Side-chain changes in a nanobody against a GIY-YIG domain protein

The starting design is a nanobody (VHH) modelled against strands and adjoining loops of its target, a GIY-YIG domain-containing protein from the Bacteroidota/Chlorobiota group. None of these binders has been made or tested; every structure and binding effect is a prediction.

Target: MFDELEKYKQKDHFFFMGEEEEIYSVCNAPRAESGVYIVYALQGGGIELVYIGSSGKVNNKGKIRHQLGGLYDEIVGLHMFAKETRKKSLGQKLKAEKIEALDVYWYVTLDSENKDIPLFVKATIMQRFYEMSGRLPRWNKEF

Starting design: DVQLVESGGGLVQPGGSLRLSCAASESISGIKILAWYRQGPGEQRELVAVIDDRLTTGYADSVKGRFTISRDNAKNMVYLLMSNLRPEDTAVYYCNRFGGKPWGQGTQVTVSS

A model of the two together, with the target as the first chain:
């Protein structure tokens, strides 16, 4: 969907399917790297982009600030959901929405080879989604 | 436009193994996500396993560690290797892709002593 993300060498994805499965055991995102992630919901034979997120910042001294736990903790911390709902089982949330699986893509955008600020990359792909659909992804409440 | 035809089902004893096949009428190399579903008696159809074009897999909790999905793009085949089968695995199994395509006839798996 986003051709500009193909240039990143450090990227992968994982599926989350189980009601009893902990996202910690399936998330393969790096713990010390920064970038963006995209969440797709698989439901009824369809695929919907439901969330765009990021981890990591650059400060006013040009220093890269990896969040503690990097992309891994951002994803497993369920930051795609409102704070008040993060304590519930991910499986329970998906079952309530009748989502069969999540397909979560992550991309390292800020490393020795690429100096793309995660929030800028997130904003760029958010803008592309908005142009295509006229709205934000349904789990991105506002931007 | 692509048709997916399931085969390889049958009657098997608990603890047994079975390999299901899904033959595609056209190339599957361009299909990003392929999946196996199942529907037991009186139940809703449920997702069992997924595989993408880079061979990343996902499994429902009920089959994890027992079932293996694979794809062979050269042969236009998707497989489901089922091991240590249980009576609750009894179902019609369907192969499909995400994108709203019609379901095939499926292949019946019956696990009974």
């Amino acid at each position: 969907m986003f051709d500009e993300l193909e240039k990143y060498k450090q990227k992968d994805h994982f599926f989350f399917m189980g009601e009893e499965e902990e996202i910690y055991s399936v998330c393969n995102a790096p713990r010390a790297e920064s970038g963006v992630y995209i969440v797709y919901a698989l439901q009824g034979g369809g695929i919907e982009l439901v969330y765009i997120g990021s981890s990591g910042k650059v400060n006013n001294k040009g220093k890269i600030r990896h969040q503690l736990g990097g992309l891994y903790d951002e994803i497993v911390g369920l930051h795609m959901f409102a704070k008040e709902t993060r304590k519930k089982s991910l499986g329970q949330k998906l079952k309530a929405e009748k989502i069969e699986a999540l397909d979560v893509y992550w991309y390292v955008t800020l490393d020795s080879e690429n100096k793309d600020i995660p929030l800028f990359v997130k904003a760029t792909i958010m803008q592309r989604f908005y142009e295509m659909s006229g709205r934000l992804p349904r789990w991105n409440k506002e931007f | 436009d692509v048709q997916l035809v399931e085969s390889g089902g049958g009657l098997v004893q608990p603890g047994g193994s079975l390999r299901l096949s899904c033959a595609a009428s056209e190339s599957i190399s361009g299909i990003k996500i392929l999946a196996w579903y199942r529907q037991g008696p009186g139940e809703q159809r449920e997702l069992v396993a997924v595989i993408d074009d880079r061979l990343t897999t996902g499994y429902a909790d009920s089959v994890k560690g027992r079932f293996t999905i694979s794809r062979d793009n050269a042969k236009n085949m998707v497989y489901l290797l089922m091991s240590n089968l249980r009576p609750e695995d009894t179902a019609v199994y369907y192969c499909n892709r995400f994108g709203g395509k019609p379901w095939g006839q499926g292949t019946q798996v019956t696990v009974s002593s």

Numbering is sequential along each chain and follows no antibody scheme. In CDR1, Lys32 hydrogen-bonds to target Tyr105, and Ile33 rests on target Phe15 and Leu42. In CDR2, Val50 covers target Phe15 and Met17, while Asp52 and Thr56 hydrogen-bond to target His13. Phe98 of CDR3 lies across target Leu42, Gly45, Gly46 and Ile47. From the framework, Leu47 meets target Met17 and Glu100, Asp61 lies along an acidic target loop, and Lys64 forms a salt bridge with target Glu21.

Each mutant is built on the incumbent, the best design so far, and compared with it. Changed residues are always the binder's.

1. Proline in place of Thr57, with histidine in place of Gly58, is predicted to hurt binding badly. Both original residues graze target Phe15, and the mutant has no reliable docked arrangement. Proline restricts the backbone and histidine adds bulk, so either could disturb CDR2.

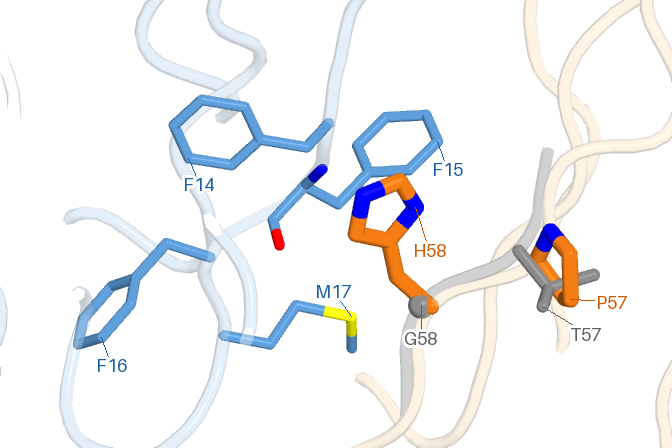
Pro57 and His58 overlaid on the earlier pose near target Phe15 and Met17, with old side chains gray, new ones orange and target residues blue. Dashes in these pictures mark polar contacts in a single prediction; only those that persist from model to model count as bonds in the text.

2. The mutant with phenylalanine in place of Lys32 and glutamine in place of Phe98 is expected to associate far less readily than the incumbent. It cannot be placed with confidence. The changes remove both the hydrogen-bond donor to target Tyr105 and the ring on target Leu42 and Ile47, so their effects cannot be separated.

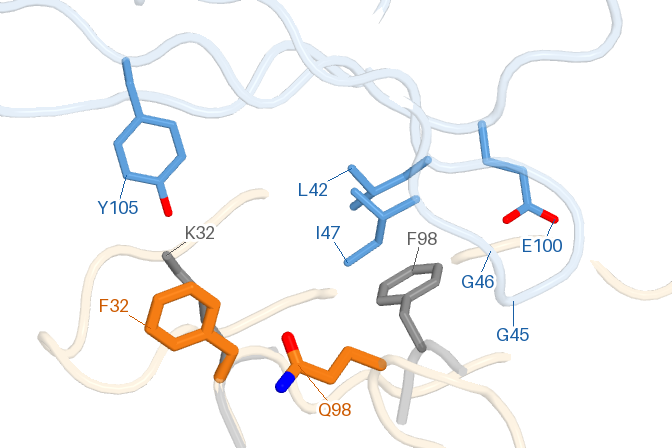
Phe32 and Gln98 overlaid on the earlier pose, with target Tyr105, Leu42 and Ile47.

3. Valine in place of Phe98, with alanine in place of Gly100, presumably leaves binding on par with the incumbent. Valine keeps only the contact with target Leu42, but alanine now brushes target Gly45, and the backbone of binder Leu47 gains a hydrogen bond to target Glu100. These gains may offset the lost packing. Neither change is kept.

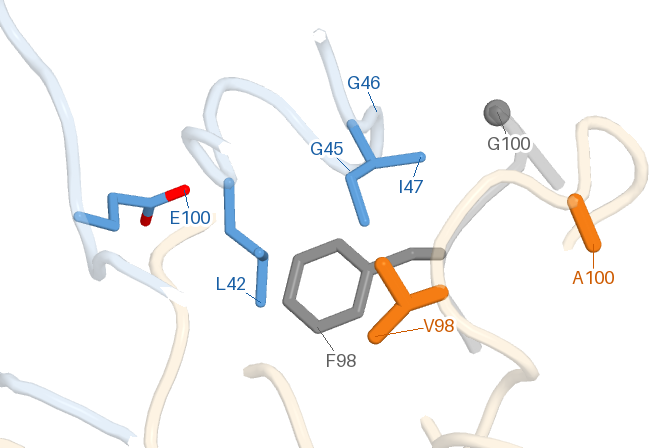
Val98 and Ala100 beside target Leu42, Gly45 and Ile47.

4. With leucine in place of Ile33, the binder is predicted to hold the target far more loosely. Isoleucine fits against target Phe15 and Leu42, whereas its isomer yields no dependable pose. Both are hydrophobic, so where the side chain branches probably matters.

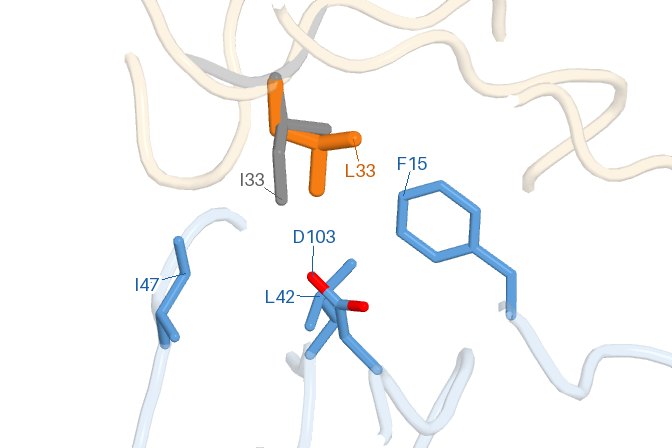
Leu33 overlaid on the earlier pose near target Phe15 and Leu42.

5. Carrying glutamine in place of Asp52, the binder is computed to fall far short of the incumbent. Aspartate hydrogen-bonds to target His13 while lying against target Phe15; the mutant finds no settled position. Glutamine is longer and uncharged, and either difference could upset that pairing.

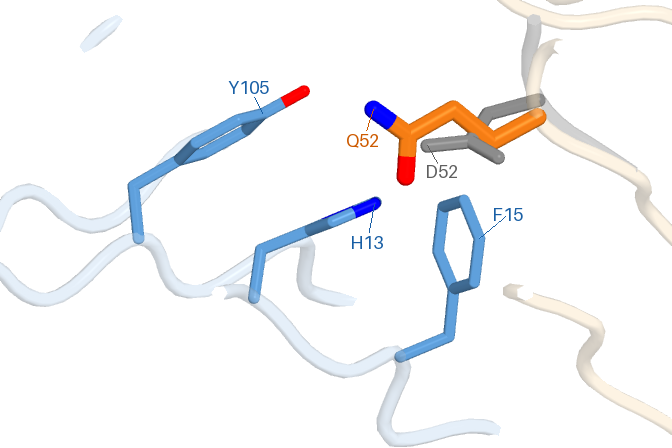
Gln52 overlaid on the earlier pose, with target His13, Phe15 and Tyr105.

6. The complex with threonine in place of Asp52 is predicted to be much looser. Again no trustworthy pose emerges. A short hydroxyl side chain appears to be a poor stand-in for the carboxylate facing target His13.

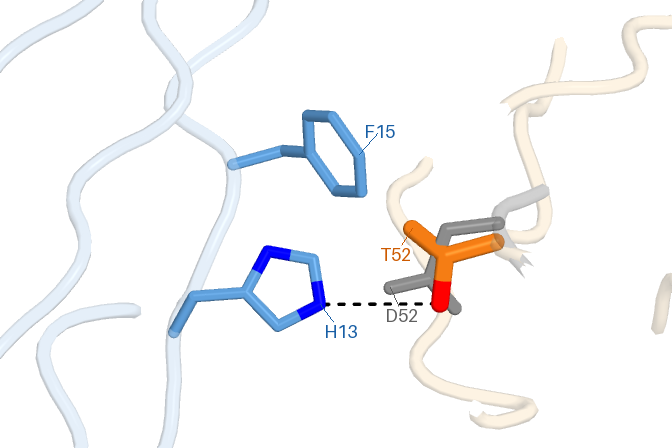
Thr52 beside target His13 and Phe15.

7. Leucine in place of Thr57 greatly weakens predicted binding. Threonine only skims target Phe15, yet the mutant's docking becomes uncertain. So slight a contact does not explain the loss, though threonine's branched shape may support the local strand.

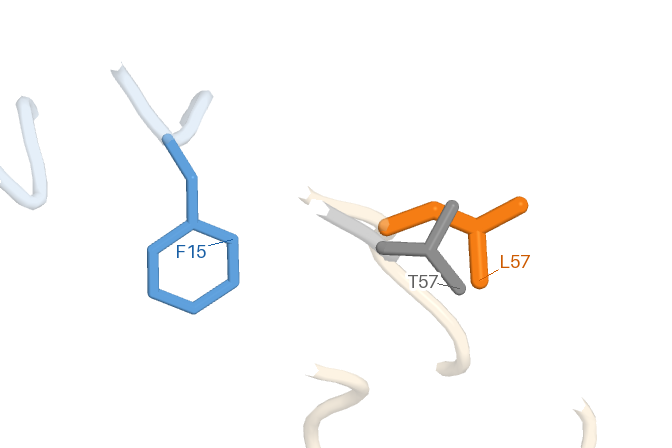
Leu57 near target Phe15.

8. The mutant with leucine in place of Phe98 is expected to associate far less readily. The ring's packing from target Leu42 to Ile47 gives way to an unresolved pose. Since the smaller valine is tolerated alongside Ala100, size alone is no explanation; shape or the accompanying change may matter.

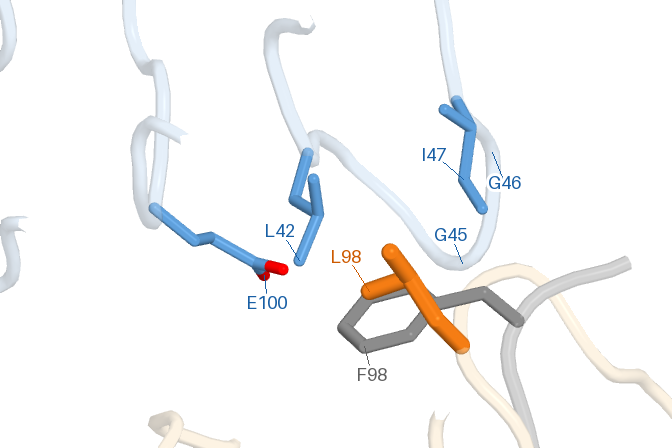
Leu98 overlaid on the earlier pose near target Leu42, Gly45, Gly46 and Ile47.

9. Tyrosine in place of Thr57 presumably makes the binder inferior to the incumbent. Like threonine, it only grazes target Phe15, so the ring adds no real packing. The contacts explain neither the decline nor why it is milder than with leucine.

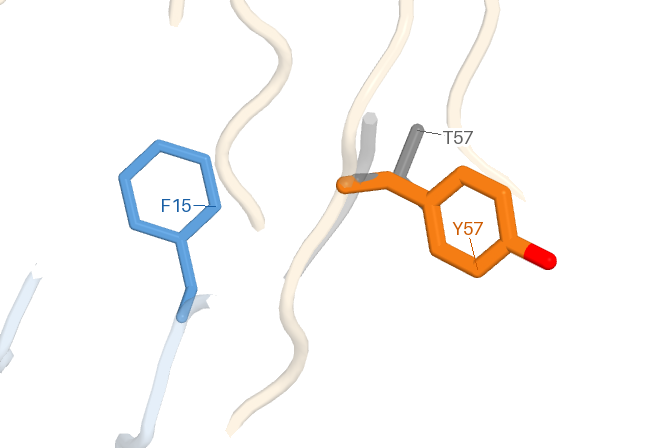
Tyr57 near target Phe15.

10. With serine in place of Gly58 and aspartate in place of Phe98, the modelled hold on the target is far looser. No convincing pose remains. Aspartate puts a charge against nonpolar target Leu42 and Ile47, while serine may crowd target Phe15 and Met17, which glycine lightly touches. Either could be responsible.

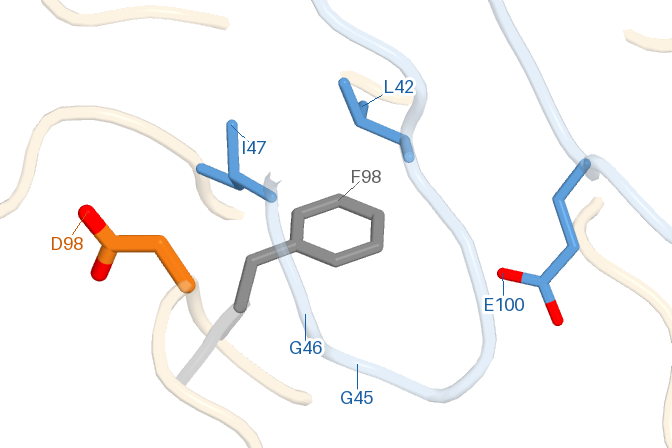
Asp98 overlaid on the earlier pose near target Leu42 and Ile47.

11. Carrying threonine in place of Lys32, the binder roughly matches the incumbent in predicted binding. The hydrogen bond to target Tyr105 disappears and threonine makes no lasting contact, which suggests that this bond contributes little. The starting design remains the incumbent.

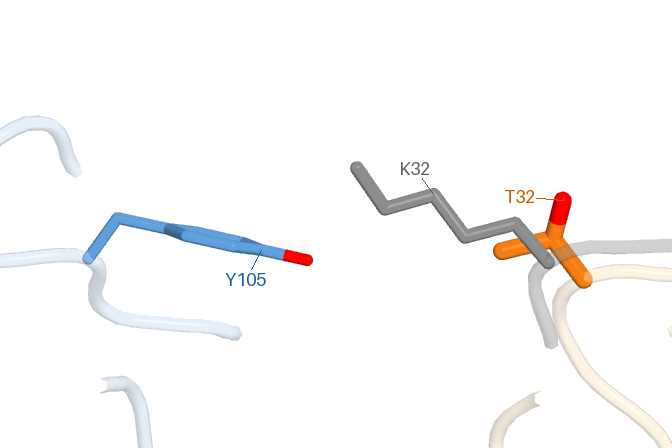
Thr32 and target Tyr105.

12. The complex with glutamate in place of Asp52 and alanine in place of Thr56 is predicted to be much looser. Both original residues hydrogen-bond to target His13, and the mutant has no credible pose. Glutamate keeps the charge but extends it, while alanine lacks the hydroxyl; the blame cannot be divided.

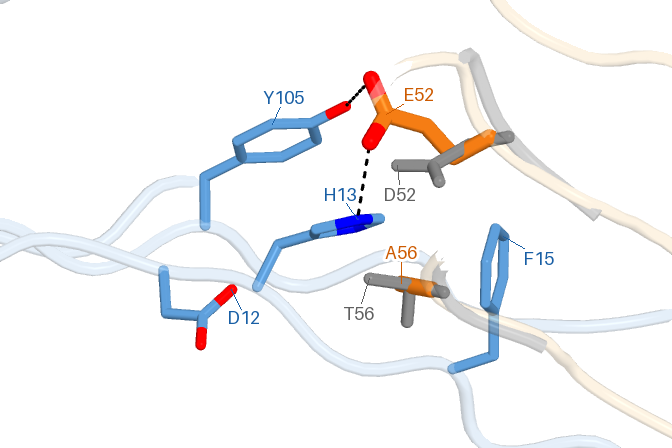
Glu52 and Ala56 beside target His13 and Phe15.

13. Alanine in place of Ser29, with lysine in place of Arg54, is predicted to help binding. Neither position touches the target consistently before or after, so contacts do not account for the gain, and neither change can be credited alone. Both are carried forward in the new incumbent.

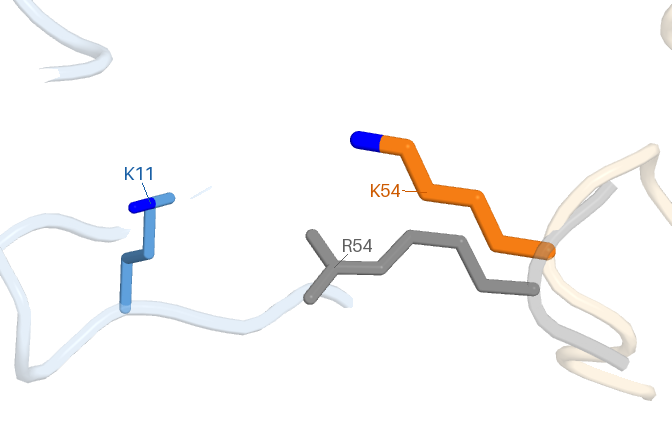
Lys54 and target Lys11.

14. The mutant with proline in place of Gly99 is expected to associate more readily than the incumbent. Glycine brushes target Gly45, and proline lightly reaches target Ile47 too. Binder Gly100 gains a backbone-to-backbone hydrogen bond with target Gly45, and framework Tyr37 now packs and hydrogen-bonds against target Glu100. Binder Lys64 loses its packing on target Glu21, as does Phe98 on target Gly46. Proline plausibly stiffens CDR3 in a shape that suits the new bonds. This mutant becomes the incumbent.

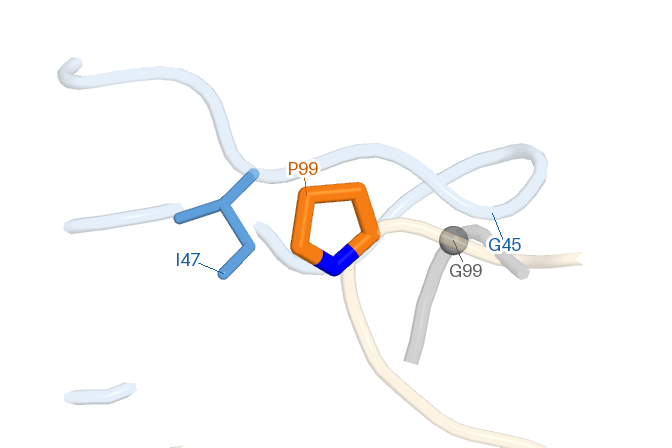
Pro99 near target Gly45 and Ile47, with the previous binder overlaid on the new pose.

15. Methionine in place of Pro99 presumably makes the binder far inferior to the incumbent. The light contacts with target Gly45 and Ile47 give way to an uncertain pose. Since glycine and proline both dock, this position may need a compact residue that suits a turn.

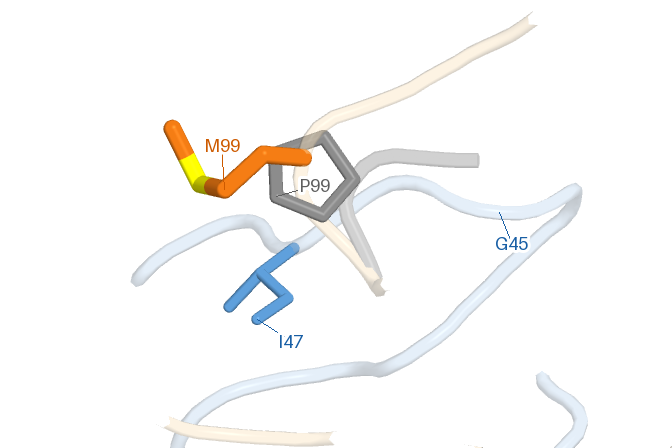
Met99 near target Gly45 and Ile47.

16. With asparagine in place of Asp52, the binder is predicted to hold on far more loosely. Yet asparagine keeps the hydrogen bond to target His13 and the packing on target Phe15, and even packs against the histidine. Contacts do not explain the loss; the near-identical shapes suggest that the missing charge matters. Asp52 stays.

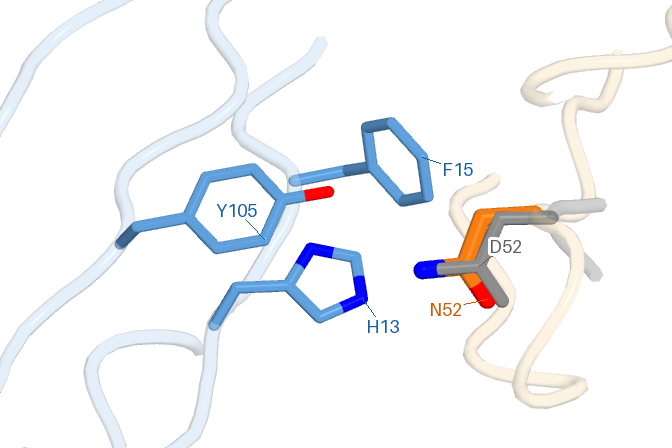
Asn52 with target His13, Phe15 and Tyr105.

The best design overall comes from mutant 14. It carries Ala29, Lys54 and Pro99, and is predicted to bind far better than the start, with a confidently modelled interface.

Final design: DVQLVESGGGLVQPGGSLRLSCAASESIAGIKILAWYRQGPGEQRELVAVIDDKLTTGYADSVKGRFTISRDNAKNMVYLLMSNLRPEDTAVYYCNRFPGKPWGQGTQVTVSS

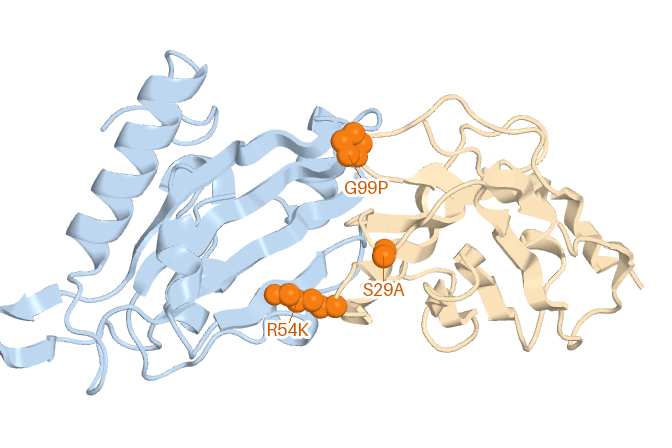
The final complex, with the target pale blue, the binder pale orange and side chains that differ from the start as orange spheres.

The predictions favor a closely fitted nonpolar cover for target Phe15, Met17, Leu42 and Ile47, supplied by binder Ile33, Leu47, Val50 and Phe98. Leucine is a poor substitute at 33 or 98, and valine at 98 holds level only as tried, with Ala100. For target His13 they favor aspartate at binder position 52, with Thr56 as a second partner; glutamine, threonine and asparagine at 52 are to be avoided.

In CDR3 they favor proline at 99 and disfavor methionine. With proline, binder Gly100 bonds to the backbone of target Gly45 and binder Tyr37 to target Glu100. Thr57 is best retained despite its slight contact, and Gly58 is the cautious choice, although it is changed only in pairs. Binder Lys32 appears replaceable by threonine, so its hydrogen bond to target Tyr105 seems optional.